# Mutational analysis of a minibinder against a bacterial cupin

The surface covered on the target, a bacterial cupin domain-containing protein, consists mostly of loops. A proline- and glycine-rich stretch offers flat rings and accessible backbone groups, with aliphatic side chains nearby and a lysine and an aspartate providing charge.

Target sequence: MSIDENLSATTAPASEQIPEHTAPEKFAKNLPEIITVRPDAETLTRQHLPYFVGISQATAGAKGIAMNLVIIPPGGSAKPHFHRDYETAIYLVKGRVETRYGHGLKQTIINEPGDFIFIPPGVPHQPFNLSDTEPAHAIVARNDPNEQENVVLYDATAKIEIDS

Starting binder, 91 residues: MLYGNRIMSFQWAVYQVVKDAKRGEEDPEFSADSLRELFDPSVSRRQRRRLFRRLERQMRRRGYPYDFSNISEEDYEEMREYAQRWLARLR

The two are predicted to dock like this:
Amino acid sequence: MSIDENLSATTAPASEQIPEHTAPEKFAKNLPEIITVRPDAETLTRQHLPYFVGISQATAGAKGIAMNLVIIPPGGSAKPHFHRDYETAIYLVKGRVETRYGHGLKQTIINEPGDFIFIPPGVPHQPFNLSDTEPAHAIVARNDPNEQENVVLYDATAKIEIDS
Amino acid sequence: MLYGNRIMSFQWAVYQVVKDAKRGEEDPEFSADSLRELFDPSVSRRQRRRLFRRLERQMRRRGYPYDFSNISEEDYEEMREYAQRWLARLR
Repeated sequence: MSIDENLSATTAPASEQIPEHTAPEKFAKNLPEIITVRPDAETLTRQHLPYFVGISQATAGAKGIAMNLVIIPPGGSAKPHFHRDYETAIYLVKGRVETRYGHGLKQTIINEPGDFIFIPPGVPHQPFNLSDTEPAHAIVARNDPNEQENVVLYDATAKIEIDS
Repeated sequence: MLYGNRIMSFQWAVYQVVKDAKRGEEDPEFSADSLRELFDPSVSRRQRRRLFRRLERQMRRRGYPYDFSNISEEDYEEMREYAQRWLARLR
């Protein structure tokens, strides 16, 4: 038995992966274009900081996702809110952000730059920028391409119904 | 992240006004004194709306077409709380 036959032992792990990629992909004749949404002075004028709409149905024809830039001013916060049916993923680019969340907003988490944050559907939350001097910057993605229309305000002071 | 949440837009506007005041570069349309007047306990609703329109104009010149019309009393009180924290820190 030659050494060359032992070199063919490379077929074990790699060959198990190849069949998944050997079949030709079927492509539509007219492929859609890649869309870039680039913030500049004209784009920022149409969109209201501290909230820049990046990827959405309106800006890119997206059907299943949105991705936006959110800037929380020094010492600032957003109103308490939740997303009824949609997941939220956040990457904290700059700043320290405290998020109060859950029933009555009684739970708290503090995030630092580089953190990835997942907010499940229906979880009320309210972010606070902990810096008195610097804005906080976050990239916010959601599986709702019309996300600006599906934010629900949460009244943490409303009568709490206790049920089963 | 919040559509329709004017609180964060107002917070950004206050940040700009306070920053300009600290730099001696206040806009005569809306200054730190205008912000104090907006939340003075004696301010009438008519004066309140006039001052918000002045703030809107200043912010539009900066590229922020904010709309502070139809502010609820609850939102106005939240705005007051934020603004007063920063006004107390000016000289």

The binder's first helix lays Met8, Gln11, Trp12 and Tyr15 along the target segment from Ile71 to Ala78. Its fourth helix hydrogen-bonds to the same segment and forms salt bridges with target Lys79 and Asp132.

All structures, and all judgments of whether a mutation helps, harms or preserves binding, are computed rather than measured. Each step modifies the best design so far, the incumbent, and is compared with it.

## Step 1: Met8Gln

Met8Gln weakens predicted binding. Methionine lies against target Pro50, Ile72, Ser77 and Ala78, whereas glutamine retains only Ala78, and binder Ile7 and Glu78 disengage from target Lys79. A polar amide probably suits this largely nonpolar site poorly.

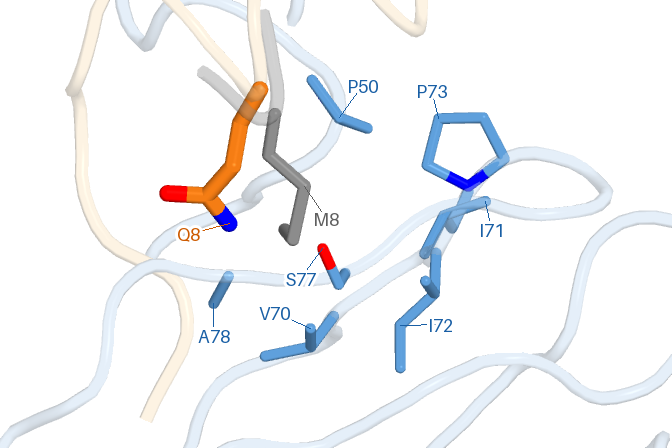
Met8Gln beside target Pro50, Ile72 and Ala78, with the old side chain gray, the new orange and target residues blue. In every panel, a dashed line is a polar contact in that particular model; the text counts only contacts that most of the models share.

## Step 2: Met8Ser/Tyr15Met/Tyr66Leu

Met8Ser/Tyr15Met/Tyr66Leu ranks far worse, and the binder can no longer be placed reliably. Serine is probably too small to replace methionine, but the tyrosines that met target Pro74 and Leu49 also disappear, so the cause cannot be isolated.

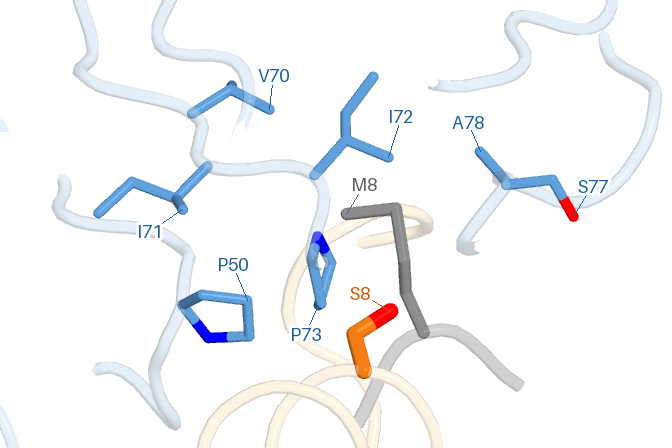
Met8Ser with target Pro50, Ile72 and Ala78.

## Step 3: Tyr3Thr/Met8Arg/Tyr64Trp

With Tyr3Thr/Met8Arg/Tyr64Trp, the design is far less likely to bind, by the model. No dependable arrangement emerges. Placing a charge in the methionine site is a plausible cause, although the loop mutations, including a bulkier ring beside target Leu49, may contribute.

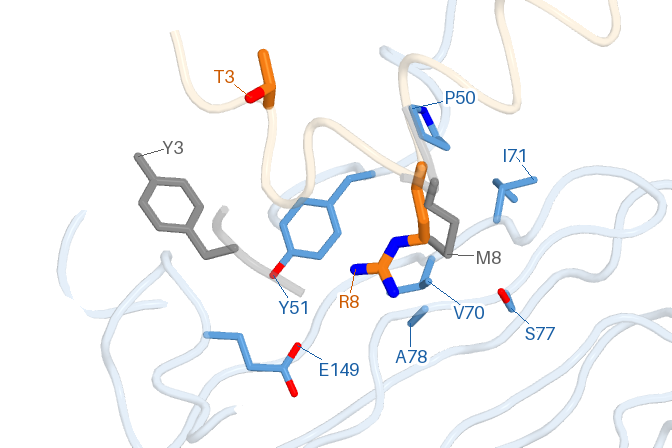
Met8Arg and Tyr3Thr near target Pro50, Tyr51 and Ala78.

## Step 4: Gln11Gly

Gln11Gly alone underperforms severely in silico, leaving the binder's placement uncertain. Glutamine rests on target Pro73 and Gly76 and hydrogen-bonds to the Ser77 backbone. Glycine has no side chain to do either and may also destabilize the first helix.

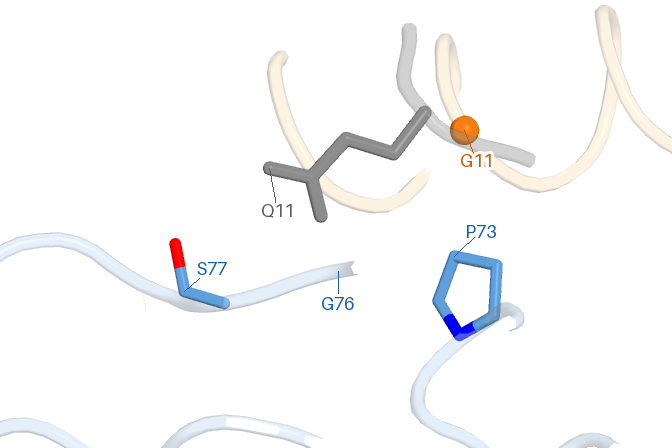
Gln11Gly facing target Pro73, Gly76 and Ser77.

## Step 5: Leu2Phe/Ile7Phe/Arg85Tyr

Leu2Phe/Ile7Phe/Arg85Tyr ranks about level with the incumbent and is not retained. Phe2 reaches target Gln148, Phe7 still meets target Lys79, and Tyr85 exchanges a hydrogen bond to the target's Gly75 backbone for one to Asp132. The new contacts bring no net advantage.

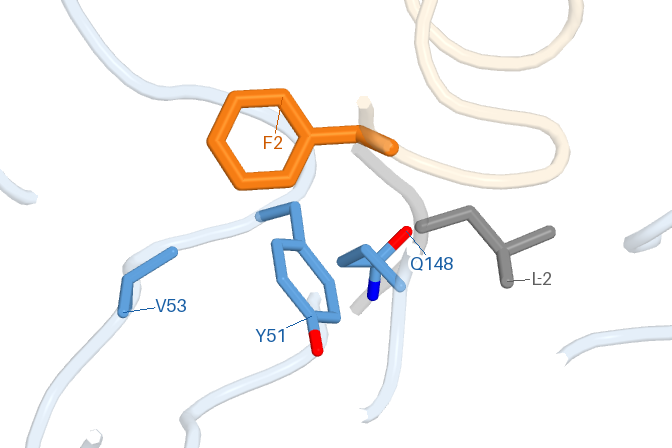
Leu2Phe near target Tyr51 and Gln148, with the old binder superimposed on the new pose.

## Step 6: Pro65Asp

Pro65Asp strengthens predicted binding and enters the incumbent. The contacts do not explain why: the loop proline only grazes target Thr45 and His48, aspartate makes no persistent contact, and binder Trp86 loses its packing against target Asp132.

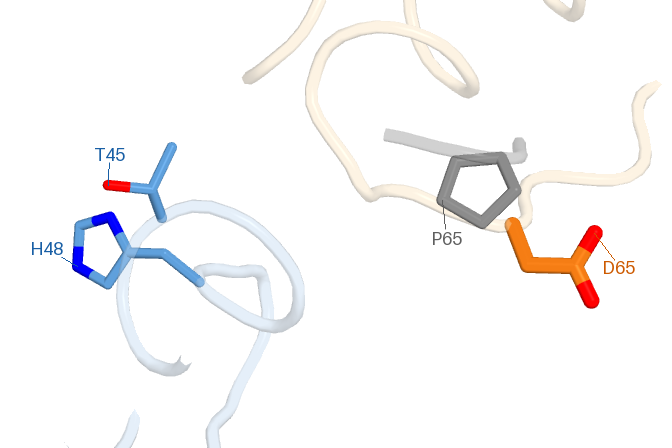
Pro65Asp with target Thr45 and His48.

## Step 7: Tyr3Phe

Tyr3Phe leaves predicted binding essentially unchanged and is set aside. Either ring lies against target Val151, with phenylalanine also reaching Leu153, so the hydroxyl appears dispensable in this design.

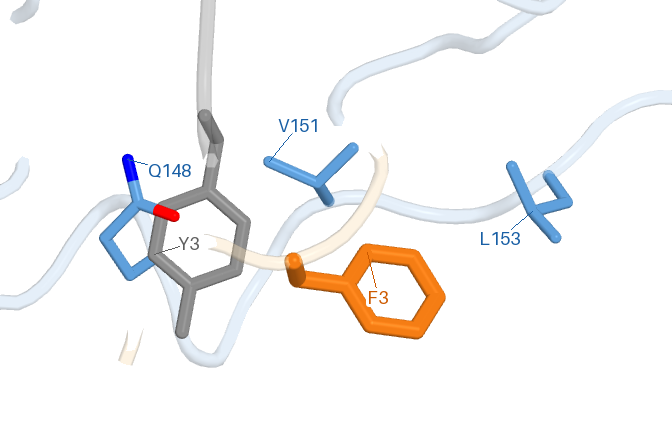
Tyr3Phe near target Val151 and Leu153, with the old binder superimposed on the new pose.

## Step 8: Ser9Lys/Trp12Met/Tyr66Phe

Ser9Lys/Trp12Met/Tyr66Phe ranks worse. Trp12 spans target Leu49, Pro73 and Pro135, while methionine meets only Pro50 and Pro73. Phe66 loses tyrosine's packing and hydrogen bond at target Leu49, and Lys9 finds no stable partner. Any of these could contribute.

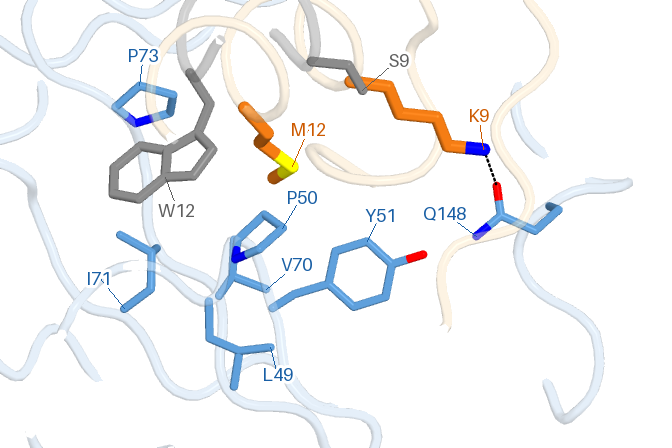
Trp12Met and Ser9Lys beside target Leu49, Pro50 and Pro73.

## Step 9: Trp12Asn

Predicted binding is weaker with Trp12Asn. Asparagine touches target Pro50 but gives up Leu49, Pro73 and Pro135, suggesting that a small polar group cannot bridge these nonpolar residues as the broad indole does.

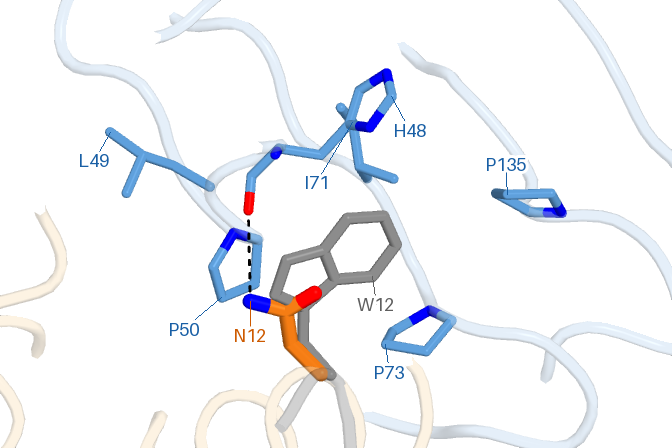
Trp12Asn among target Leu49, Pro50, Pro73 and Pro135.

## Step 10: Glu78Asp

Glu78Asp performs about as well in silico as the incumbent, which stays. The shorter acid preserves the salt bridge from the fourth helix to target Lys79, so its length seems to matter little.

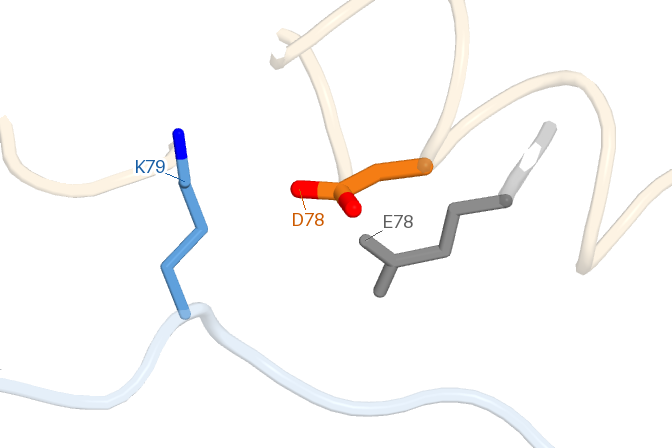
Glu78Asp opposite target Lys79.

## Step 11: Trp12His

Trp12His makes predicted binding far weaker. Histidine merely brushes target Pro73, losing Leu49 and Pro135, and binder Tyr15 also leaves target Pro135. Aromaticity alone appears insufficient without tryptophan's size and hydrophobic surface.

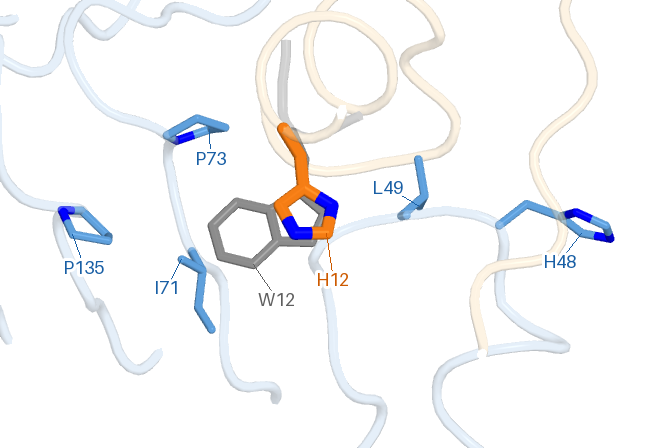
Trp12His with target Leu49, Pro73 and Pro135.

## Step 12: Tyr82Arg

Tyr82Arg underperforms in silico. Arginine stays against target Gly75, but the backbone hydrogen bond moves there from Pro74. Binder Met8 also loses target Pro50, and binder Glu78 its salt bridge. The rigid tyrosine ring may fit this flat loop better than a flexible cation.

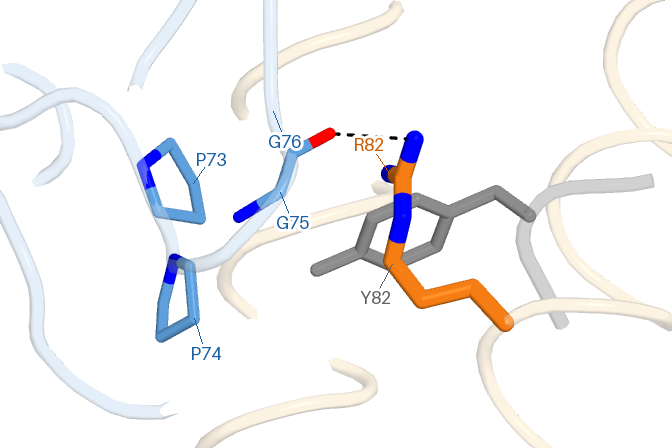
Tyr82Arg over target Pro74 and Gly75.

## Step 13: Ser9Ala/Tyr64Gly/Trp86Arg

Ser9Ala/Tyr64Gly/Trp86Arg outperforms the incumbent in silico, and all three mutations are carried forward. Arg86 replaces packing against target Pro74 with a hydrogen bond to the Asp132 backbone. Ala9, like serine, skims target Pro50, while Gly64 nearly loses target Leu49.

Binder Trp12 and Gln16 now hydrogen-bond to the target's Gln47 backbone, although binder Tyr66 loses its bond to target Leu49. Removing the ring at position 64 may let the first helix approach that loop, but no mutation can be credited individually.

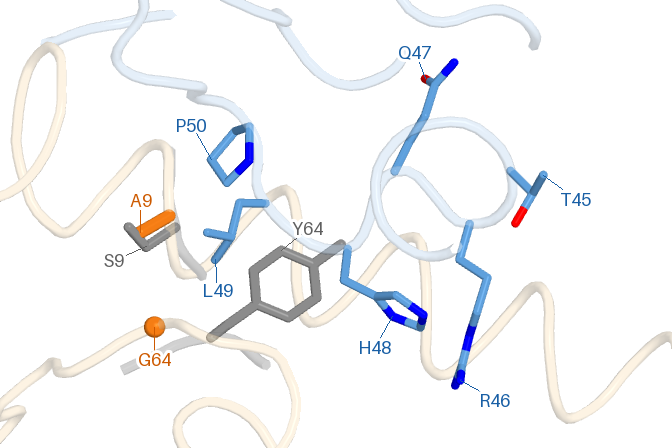
Tyr64Gly and Ser9Ala along target Gln47, Leu49 and Pro50.

## Step 14: Tyr3Leu/Met8Ile/Gln11Tyr

Tyr3Leu/Met8Ile/Gln11Tyr makes binding less likely, by the model. Tyr3, which now meets target Tyr51, Val70 and Arg142, yields to a leucine with only a backbone hydrogen bond to target Gln148. Ile8 loses target Ser77 and Ala78, and Tyr11 loses the bond to target Ser77. Weaker anchoring on that loop may be partly responsible.

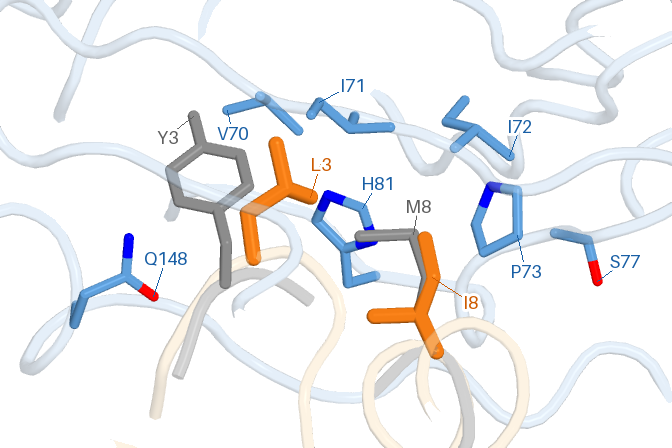
Tyr3Leu and Met8Ile near target Val70, Ile72, Ser77 and Gln148.

## Step 15: Gln16Tyr

Gln16Tyr ranks about the same and is not kept. Tyrosine leans on target Arg46 and His48, while the hydrogen bonds from binder positions 12 and 16 to target Gln47 disappear. Added packing may roughly offset the lost polar contacts.

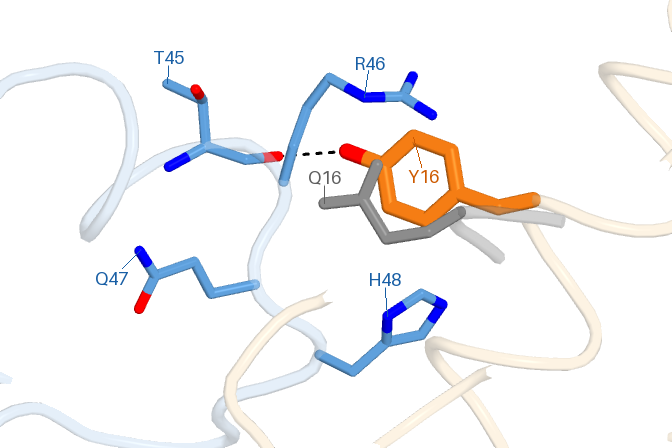
Gln16Tyr beside target Arg46, Gln47 and His48.

## Step 16: Glu78Ile

Glu78Ile ranks better, giving a new incumbent. Isoleucine forfeits the salt bridge to target Lys79 and has no lasting target contact, while binder Asp75 gains packing against that lysine. Given the neutral Glu78Asp result, an acid here may simply be redundant with Asp75, though the source of the gain is uncertain.

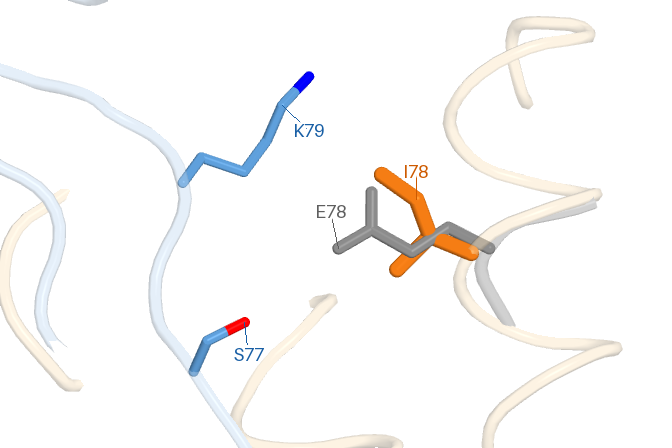
Glu78Ile with target Ser77 and Lys79.

## Step 17: Gly4His

Predicted binding hardly changes with Gly4His, so the incumbent stands. Histidine settles against target Tyr51, which glycine scarcely reaches, but this extra contact from the amino-terminal loop seems to add little.

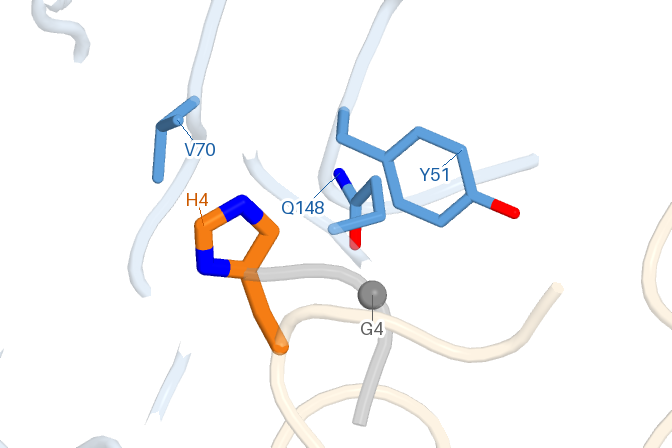
Gly4His near target Tyr51, Val70 and Gln148.

## Step 18: Tyr15Leu/Asp75Glu/Arg85Ile

Tyr15Leu/Asp75Glu/Arg85Ile gives weaker predicted binding. Leu15 keeps target Pro74 but loses Pro135, Glu75 touches target Lys79 without a salt bridge, and Ile85 drops the hydrogen bond to target Gly75. The binder also shifts and loses its bonds to target Gln47. These effects cannot be separated.

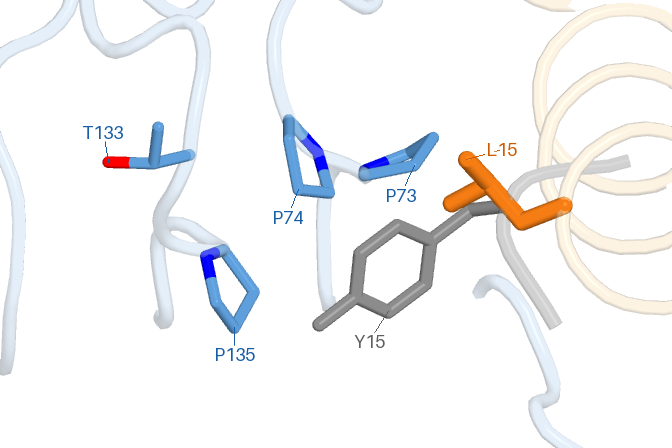
Tyr15Leu beside target Pro74 and Pro135.

## The Ser9Ala/Tyr64Gly/Pro65Asp/Glu78Ile/Trp86Arg design

The best design combines steps 6, 13 and 16. It ranks far better than the starting binder, and its interface is predicted with confidence.

Final sequence: MLYGNRIMAFQWAVYQVVKDAKRGEEDPEFSADSLRELFDPSVSRRQRRRLFRRLERQMRRRGGDYDFSNISEEDYEIMREYAQRRLARLR

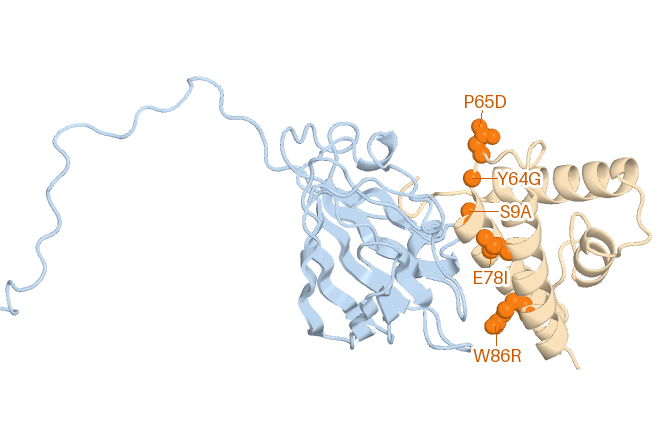
The final complex, with the target pale blue, the binder pale orange and side chains that differ from the start as orange spheres.

The predictions favor a first helix that fills the nonpolar surface around target Pro73 while bonding to nearby backbone. Single mutations support a long hydrophobic methionine at binder position 8, a glutamine at 11 to reach target Ser77, and a full indole at 12. Binder Tyr15 covers target Pro74 and Pro135, although it is never tested alone.

On the fourth helix, the favored arrangement has Tyr82, Arg85 and Arg86 hydrogen-bonding to the backbone of target Pro74, Gly75 and Asp132, respectively, with Asp75 pairing with target Lys79. Of these binder residues, only Tyr82 is tested individually. Binder position 78 needs no acid, and position 65 favors aspartate over proline for unclear reasons.

The mutations to avoid, by the model, are polar residues at binder position 8, glycine at 11, smaller side chains at 12 and arginine at 82. Extra aromatic contacts at the periphery offer little predicted benefit.